Q: The target is an HMA domain-containing protein from Actinomycetota: MATSTYTVTGMTCGHCVASVRQEIGKIDGVTSVDVDLASGRVQVESAAPLAAADVAAAVDEAGYQVAS

The starting antibody Fv, numbered sequentially along each chain, is: VH: QVQLVESGGGVVRPGRSLRLSCAASGFTSRNGSDNWVRQAPGKGLEWVAYILGGDDQIYYRDSVKGRFTISRDDSKNTLYLQMNSLRTEDTAVYYCAREVPGEDVPPSKLRVEVVWGLGTTVTVSS VL: DIVMTQSPLSLSVTPGEPASISCRSSQSVLRKKRYNMLDWYLQKPGHSPQLLIYLGSNRASGVPDRFSGSGSGTEYTLKISRVEAEDVGVYYCMQLFQFPYTFGQGTKLEIK

A model of the two together, with the target as the first chain:
Amino acid sequence: MATSTYTVTGMTCGHCVASVRQEIGKIDGVTSVDVDLASGRVQVESAAPLAAADVAAAVDEAGYQVAS
Amino acid sequence: QVQLVESGGGVVRPGRSLRLSCAASGFTSRNGSDNWVRQAPGKGLEWVAYILGGDDQIYYRDSVKGRFTISRDDSKNTLYLQMNSLRTEDTAVYYCAREVPGEDVPPSKLRVEVVWGLGTTVTVSS
Amino acid sequence: DIVMTQSPLSLSVTPGEPASISCRSSQSVLRKKRYNMLDWYLQKPGHSPQLLIYLGSNRASGVPDRFSGSGSGTEYTLKISRVEAEDVGVYYCMQLFQFPYTFGQGTKLEIK
Repeated sequence: MATSTYTVTGMTCGHCVASVRQEIGKIDGVTSVDVDLASGRVQVESAAPLAAADVAAAVDEAGYQVAS
Repeated sequence: QVQLVESGGGVVRPGRSLRLSCAASGFTSRNGSDNWVRQAPGKGLEWVAYILGGDDQIYYRDSVKGRFTISRDDSKNTLYLQMNSLRTEDTAVYYCAREVPGEDVPPSKLRVEVVWGLGTTVTVSS
Repeated sequence: DIVMTQSPLSLSVTPGEPASISCRSSQSVLRKKRYNMLDWYLQKPGHSPQLLIYLGSNRASGVPDRFSGSGSGTEYTLKISRVEAEDVGVYYCMQLFQFPYTFGQGTKLEIK
């Protein structure tokens, strides 16, 4: 079990949150995605540690960016 | 589960002000965004204003910018629209609408909900 | 502003028959080649609007599966496979790709 946290920029709406949550949720082993729209904070729970590049690619697929 | 009820509509003369309220009850997500949408008699839907949660990102349609102010009081779970310098073309039913992501589904699933209030009527006439 | 143009503006349909409503945007509302930032709403007579389809093709909770949405970019379609009496009302598309959010003119569906 692993927990990781990211800051995602550019989310402005519930549709945006749903899209980001879905794309990260498609990554193998992800069990939970908790988004805070106001801050852009995204907390991910997974069976094993995730590659940061995989999370960044998922967020980009949804149309947003992970802040460095 | 979420219910939205608008109030504060009425009949006023041009140049006057009204403040609309939209009270939310039931479960609410912290990831919601709120909108005011209006509908003039016999016409289609027209978006008016938007506010994002605790970050206070606010947008207006051009025709109301500078006259209308959207705000939210999270402690009362209430959305407001302050309408100043009202014009006859502002006559409409005003709806509030709340857009939330579905957070009760598995993370790999997509769900969005939009809840609308019942509307409150604003009439601006001389 | 993105102009949303619906066609037809009025439909009269025999119960049990299909209906199709199109919505064209003046510029693409497709985000990152994947997310169509377009919703469909139904406003029944005397009622508030209700969400039918979100993000181009996703059915909202409680919406019968006879409703479907399709399309991408600038061209979107709402289909009702078998129209029922409860489907009467005005259908609107709305883009949420950029502010200001904009609606189509509406399509009034009646039963003949």

A: All structures and binding outcomes here are computed predictions, not measurements.

Q: What does heavy-chain Arg111Leu do?

A: It is predicted to be neutral. Either side chain at this CDR-H3 position only grazes target Ala18, so the charge probably matters little. Only beneficial mutations are carried forward into the parent sequence, against which each design is compared.

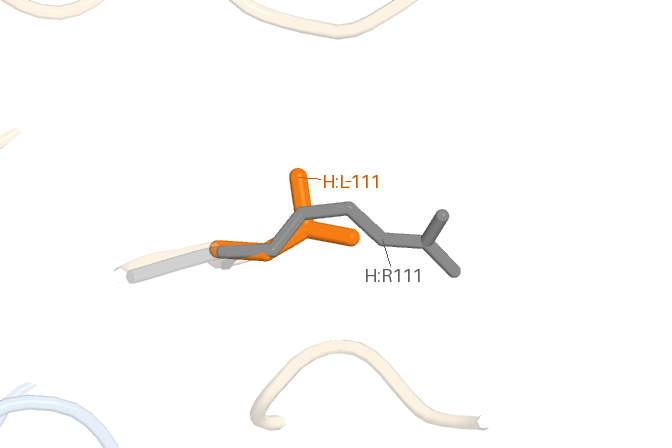
Heavy-chain Arg111Leu, with the old side chain gray and the new one orange; target residues, blue in close-ups, are too distant to appear. Dashes in these pictures mark polar contacts in a single prediction; the text goes by what most predictions agree on, which may be fewer bonds.

Q: And light-chain Arg31Lys, in CDR-L1?

A: The prediction is neutral. Like arginine, lysine lies against target Gly63 and Tyr64 and hydrogen-bonds to that tyrosine. One long, positive side chain appears to stand in for the other.

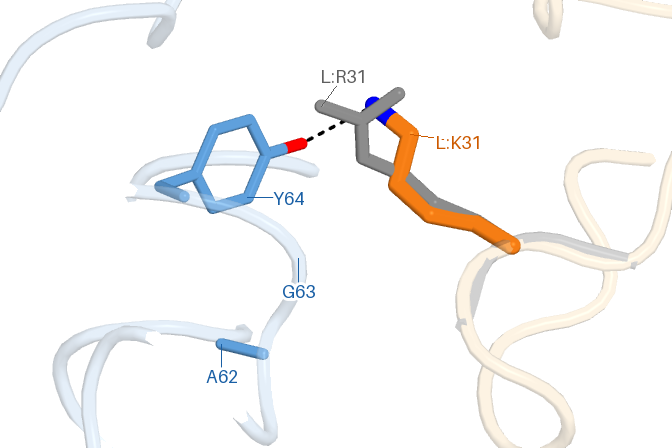
Light-chain Arg31Lys beside target Ala62, Gly63 and Tyr64.

Q: What about light-chain Lys32Gly?

A: It is predicted to be strongly beneficial and enters the parent sequence. Lysine forms a salt bridge with target Asp60 and touches Gly63, whereas glycine only skims that stretch. However, light-chain Lys33 gains a backbone-to-backbone hydrogen bond with target Glu61. Glycine allows backbone angles that other residues disfavor, which may let CDR-L1 settle into a better fit.

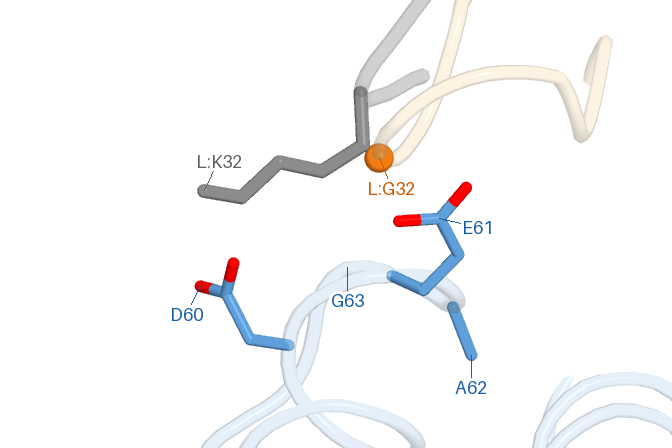
Light-chain Lys32Gly with target Asp60 through Gly63.

Q: How does light-chain Arg31Trp fare?

A: This design is predicted to be deleterious. Tryptophan still meets target Gly63 and Tyr64, adding a hydrogen bond to the Gly63 backbone. But light-chain Lys33 loses its backbone bond to target Glu61, and light-chain Arg34 its salt bridge to target Glu23. The bulky ring may displace the loop.

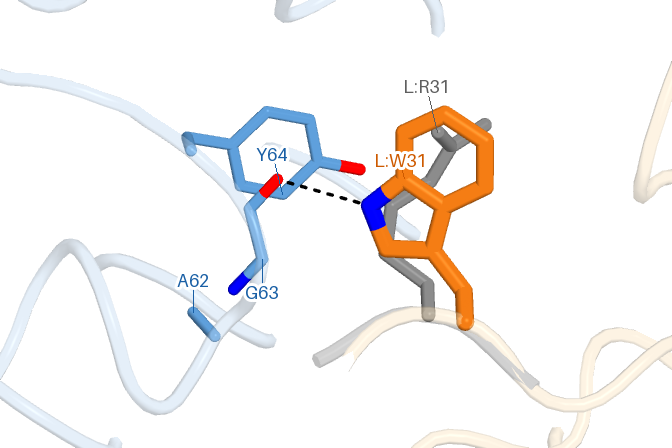
Light-chain Arg31Trp beside target Ala62, Gly63 and Tyr64.

Q: What happens with heavy-chain Leu110Phe, in CDR-H3?

A: The predicted effect is deleterious. Both residues rest against Ala18 and Gln22 on a target helix, but heavy-chain Ser108 loses its backbone hydrogen bond to Gln22. The larger ring perhaps nudges the loop away.

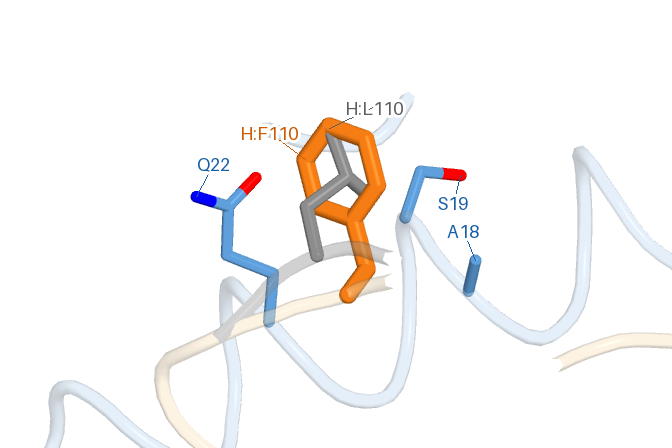
Heavy-chain Leu110Phe with target Ala18, Ser19 and Gln22.

Q: And heavy-chain Gln57Arg, in CDR-H2?

A: It is predicted to be beneficial, so the parent sequence takes it up. Glutamine scarcely reaches target Thr12, while arginine hydrogen-bonds to the backbone of target Met11 and Ala38. Its length and its hydrogen-bond donors probably suit the exposed carbonyls of these loops.

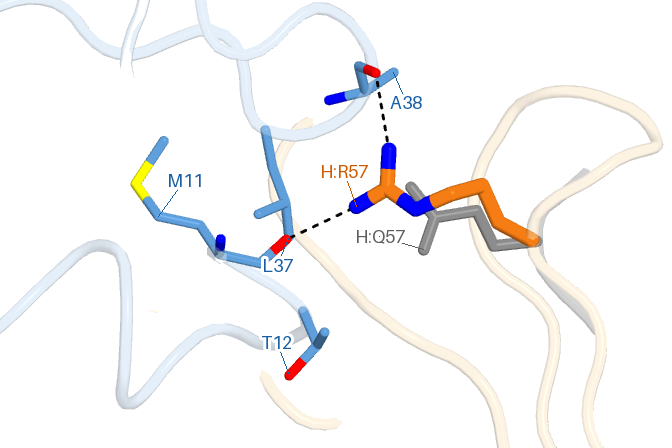
Heavy-chain Gln57Arg with target Met11, Thr12, Leu37 and Ala38.

Q: What does heavy-chain Arg30Ser change?

A: It comes out neutral in the prediction. This CDR-H1 arginine forms salt bridges with target Asp34 and Asp36 and a hydrogen bond to the Val35 backbone; serine makes no lasting contact. Those interactions apparently add little, perhaps because water competes for them.

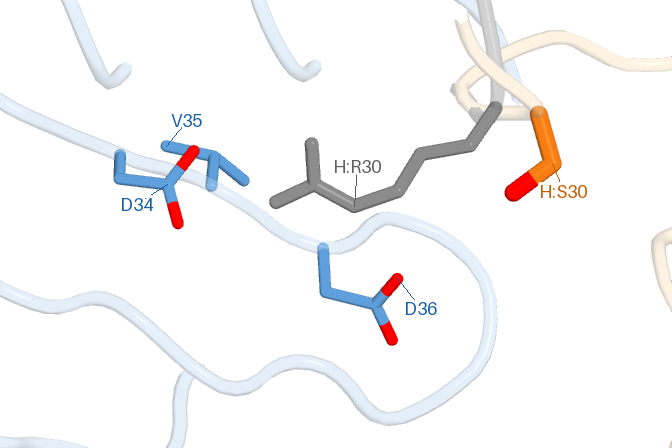
Heavy-chain Arg30Ser near target Asp34, Val35 and Asp36.

Q: How about heavy-chain Ser108Tyr?

A: A neutral result is predicted. Contact with target Gly25 goes, but the hydrogen bond to target Gln22 stays. That bond uses the binder's backbone, which may explain why a much larger side chain is tolerated.

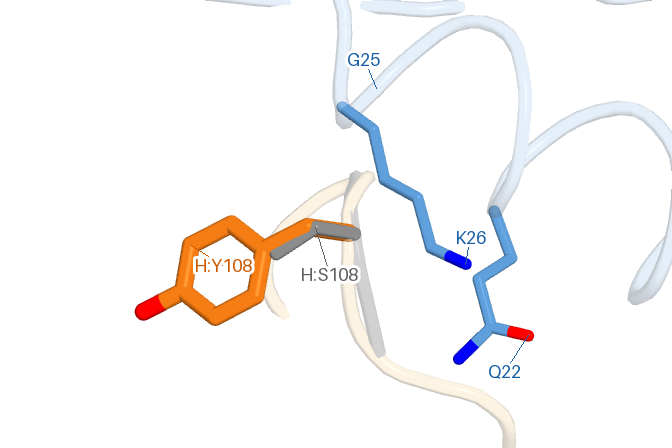
Heavy-chain Ser108Tyr with target Gln22, Gly25 and Lys26.

Q: And heavy-chain Asn31Val, in CDR-H1?

A: This mutation is predicted to be deleterious. Asparagine hydrogen-bonds to the backbone of target Val35 and Leu37 and nestles against the leucine. Valine's side chain cannot form such bonds and keeps no stable contact, which likely explains the loss.

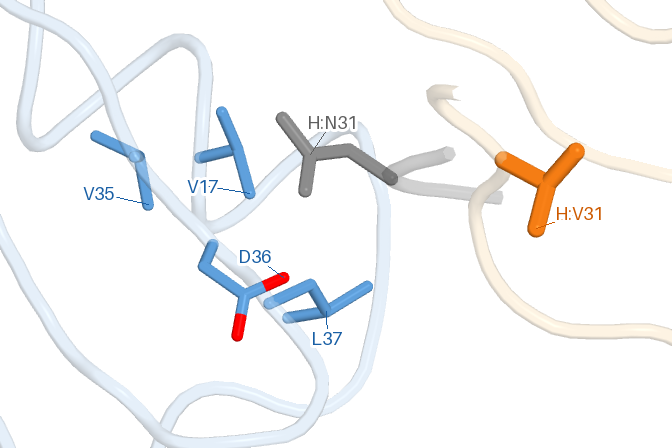
Heavy-chain Asn31Val with target Val17, Val35, Asp36 and Leu37.

Q: What does heavy-chain Leu110Phe do now that the parent sequence has heavy-chain Arg57?

A: It is again predicted to be deleterious. Contact with target Ala18 and Gln22 persists, and heavy-chain Ser108 again loses its bond to Gln22, along with its contact with target Gly25. The repeat supports the idea that phenylalanine fits poorly here.

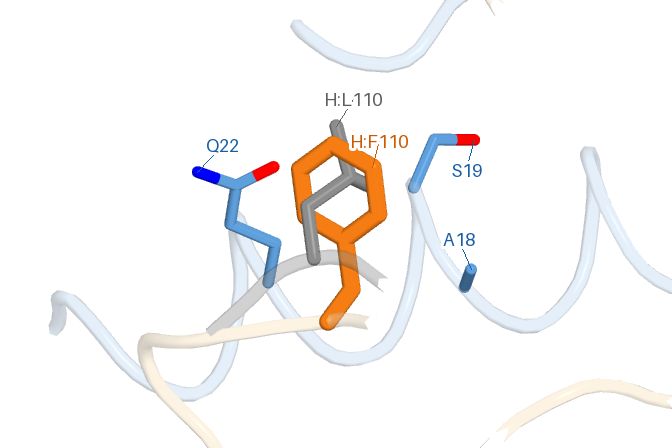
Heavy-chain Leu110Phe beside target Ala18, Ser19 and Gln22.

Q: What about heavy-chain Glu99Asp, in CDR-H3?

A: The design is predicted to be beneficial and becomes the parent sequence. Glutamate leans on target His15; aspartate instead touches Cys13 and hydrogen-bonds to the Gly14 backbone. Heavy-chain Pro107 also gains a backbone bond with target Gln22 and contact with Gly25. The shorter acid may be better placed near the start of the helix, where backbone amides often welcome negative charge.

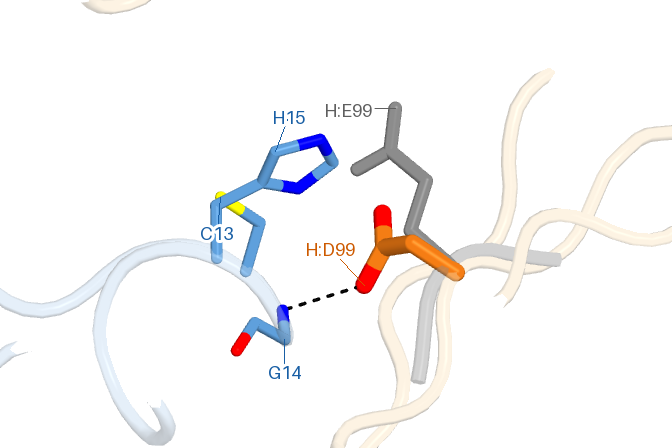
Heavy-chain Glu99Asp with target Cys13, Gly14 and His15.

Q: How does light-chain Asp39Gln fare?

A: The prediction is deleterious. Both CDR-L1 residues touch and hydrogen-bond to target His15, so those contacts don't explain the result. Aspartate's charge or shorter reach may suit the histidine better.

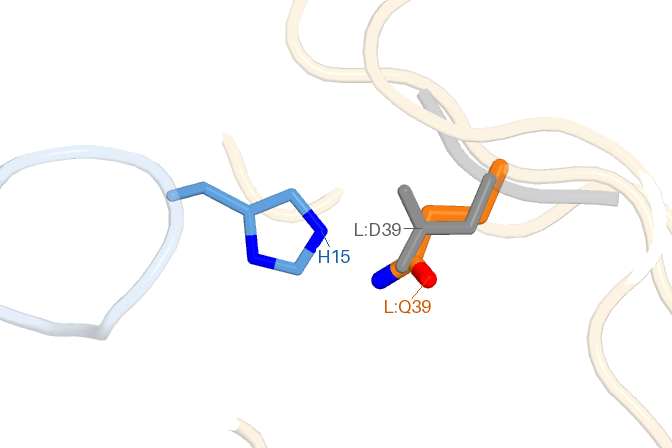
Light-chain Asp39Gln beside target His15.

Q: And heavy-chain Val112Asn?

A: It is predicted to be deleterious. Valine gives target His15 a nonpolar surface to rest on. Asparagine keeps that contact, adds a hydrogen bond to it and reaches target Gly14, but burying a polar amide may cost more than the bond returns.

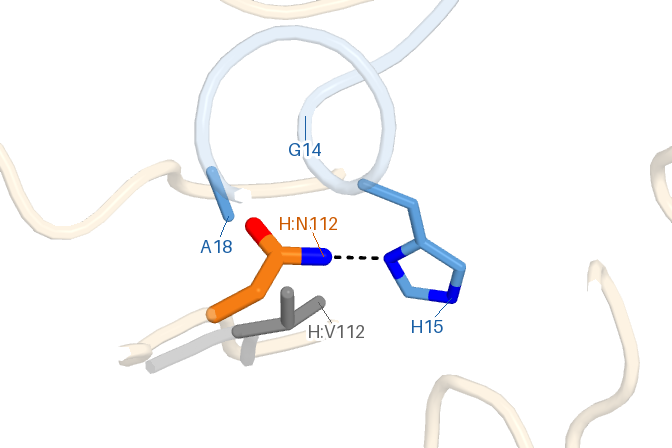
Heavy-chain Val112Asn with target Gly14, His15 and Ala18.

Q: What follows from heavy-chain Pro106Ala?

A: The computed outcome is neutral. Proline only brushes target Arg21, and alanine has no consistent contact. Heavy-chain Pro107 loses contacts with target Gln22, Gly25 and Val33, while heavy-chain Gly102 and Glu103 engage target Arg21, possibly compensating.

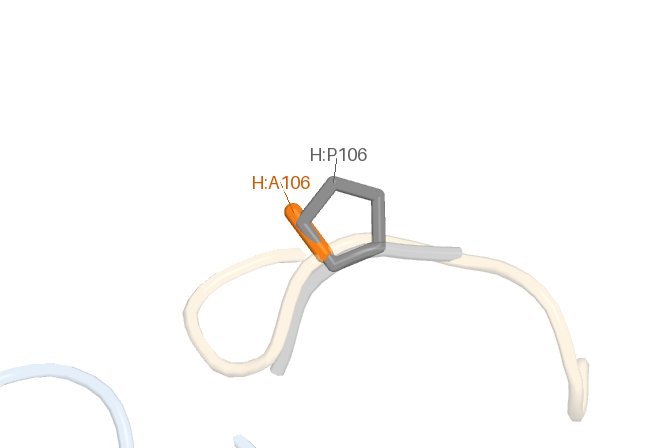
Heavy-chain Pro106Ala, with no target residue near enough to draw.

Q: What about light-chain Tyr35Leu?

A: A deleterious effect is predicted. This CDR-L1 tyrosine lies against target Ser19, Glu23 and Ala62 and hydrogen-bonds to Gln22 and Glu23. Leucine touches target Ser19 and Tyr64 but loses those bonds, suggesting that this polar helix face favors a ring tipped with a hydroxyl.

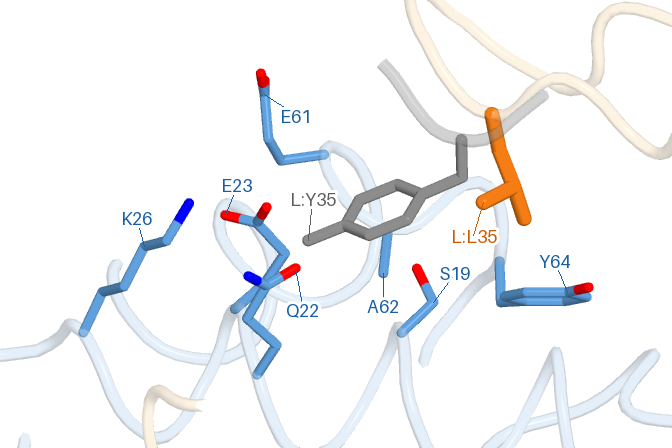
Light-chain Tyr35Leu with target residues including Ser19, Gln22, Glu23 and Tyr64.

Q: And light-chain Lys33Arg?

A: It is predicted to be neutral. Both residues touch target Glu61 and bond to it backbone to backbone. Arginine adds a salt bridge to the same glutamate, which seems to contribute little.

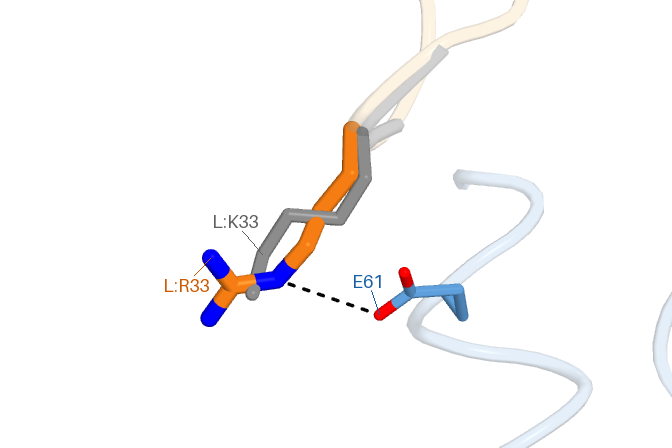
Light-chain Lys33Arg beside target Glu61.

Q: What does light-chain Arg31Leu do?

A: This one is deleterious in the prediction. Leucine meets target Gly63 and Tyr64 as arginine does, so the direct contacts offer no explanation. Since lysine is tolerated and tryptophan is not, the position may prefer a flexible, positive side chain.

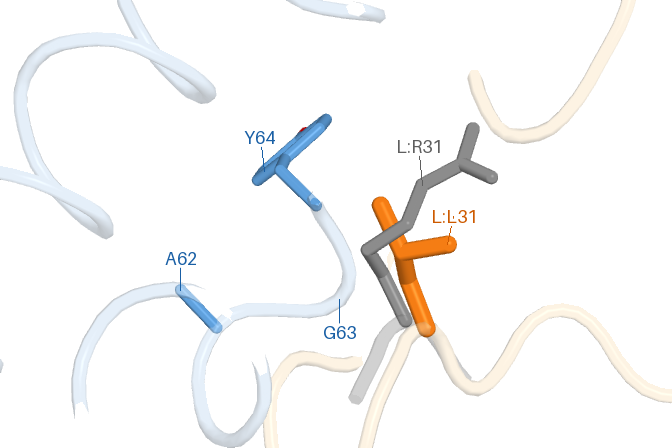
Light-chain Arg31Leu beside target Ala62, Gly63 and Tyr64.

Q: How about light-chain Arg34Ser?

A: The mutation is predicted to be neutral. Arginine forms salt bridges with target Glu23 and Glu61 but also sits near the target's positive Lys26. Serine just grazes Glu61, so losing attraction and repulsion together may even out.

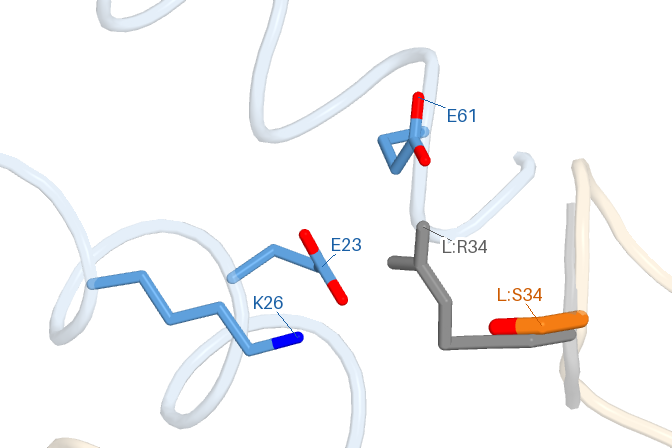
Light-chain Arg34Ser with target Glu23, Lys26 and Glu61.

Q: Which design is best overall?

A: The one with light-chain Lys32Gly + heavy-chain Gln57Arg + heavy-chain Glu99Asp. It is predicted to be far better than the start, with a confidently modelled interface: VH: QVQLVESGGGVVRPGRSLRLSCAASGFTSRNGSDNWVRQAPGKGLEWVAYILGGDDRIYYRDSVKGRFTISRDDSKNTLYLQMNSLRTEDTAVYYCARDVPGEDVPPSKLRVEVVWGLGTTVTVSS VL: DIVMTQSPLSLSVTPGEPASISCRSSQSVLRGKRYNMLDWYLQKPGHSPQLLIYLGSNRASGVPDRFSGSGSGTEYTLKISRVEAEDVGVYYCMQLFQFPYTFGQGTKLEIK

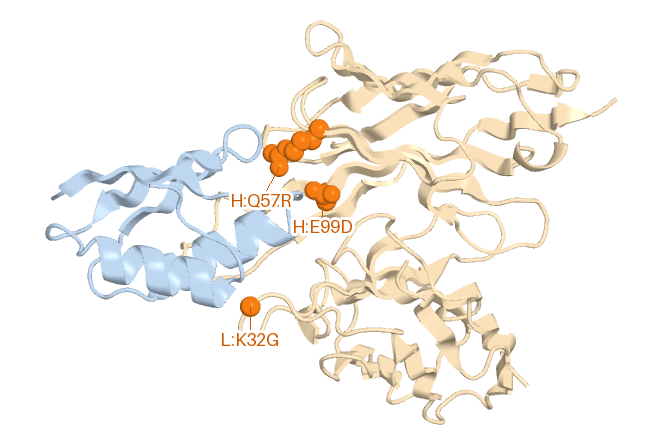
The final complex, with the target pale blue, the binder pale orange and the side chains that differ from the start as orange spheres.

Q: What does this target want from a binder?

A: The predictions favor hydrogen bonds to the target's backbone, made by heavy-chain Asn31, a long donor at heavy-chain Arg57 and a short acid at heavy-chain Asp99. The largest predicted gain comes from light-chain Gly32, probably by letting the neighboring backbone reach target Glu61.

Around target His15, they favor an acidic light-chain Asp39 and a nonpolar heavy-chain Val112. Further along that helix, they prefer the moderate size of heavy-chain Leu110 and the hydroxyl-bearing ring of light-chain Tyr35. Beside target Tyr64, light-chain position 31 does best with arginine or lysine.

They argue against hydrophobic replacements at position 31 of either chain or at light-chain 35, an aromatic ring at heavy-chain 110, and amides at light-chain 39 or heavy-chain 112. Salt bridges at heavy-chain 30 and light-chain 33 and 34 appear optional, since adding or removing them individually leaves predicted binding about the same.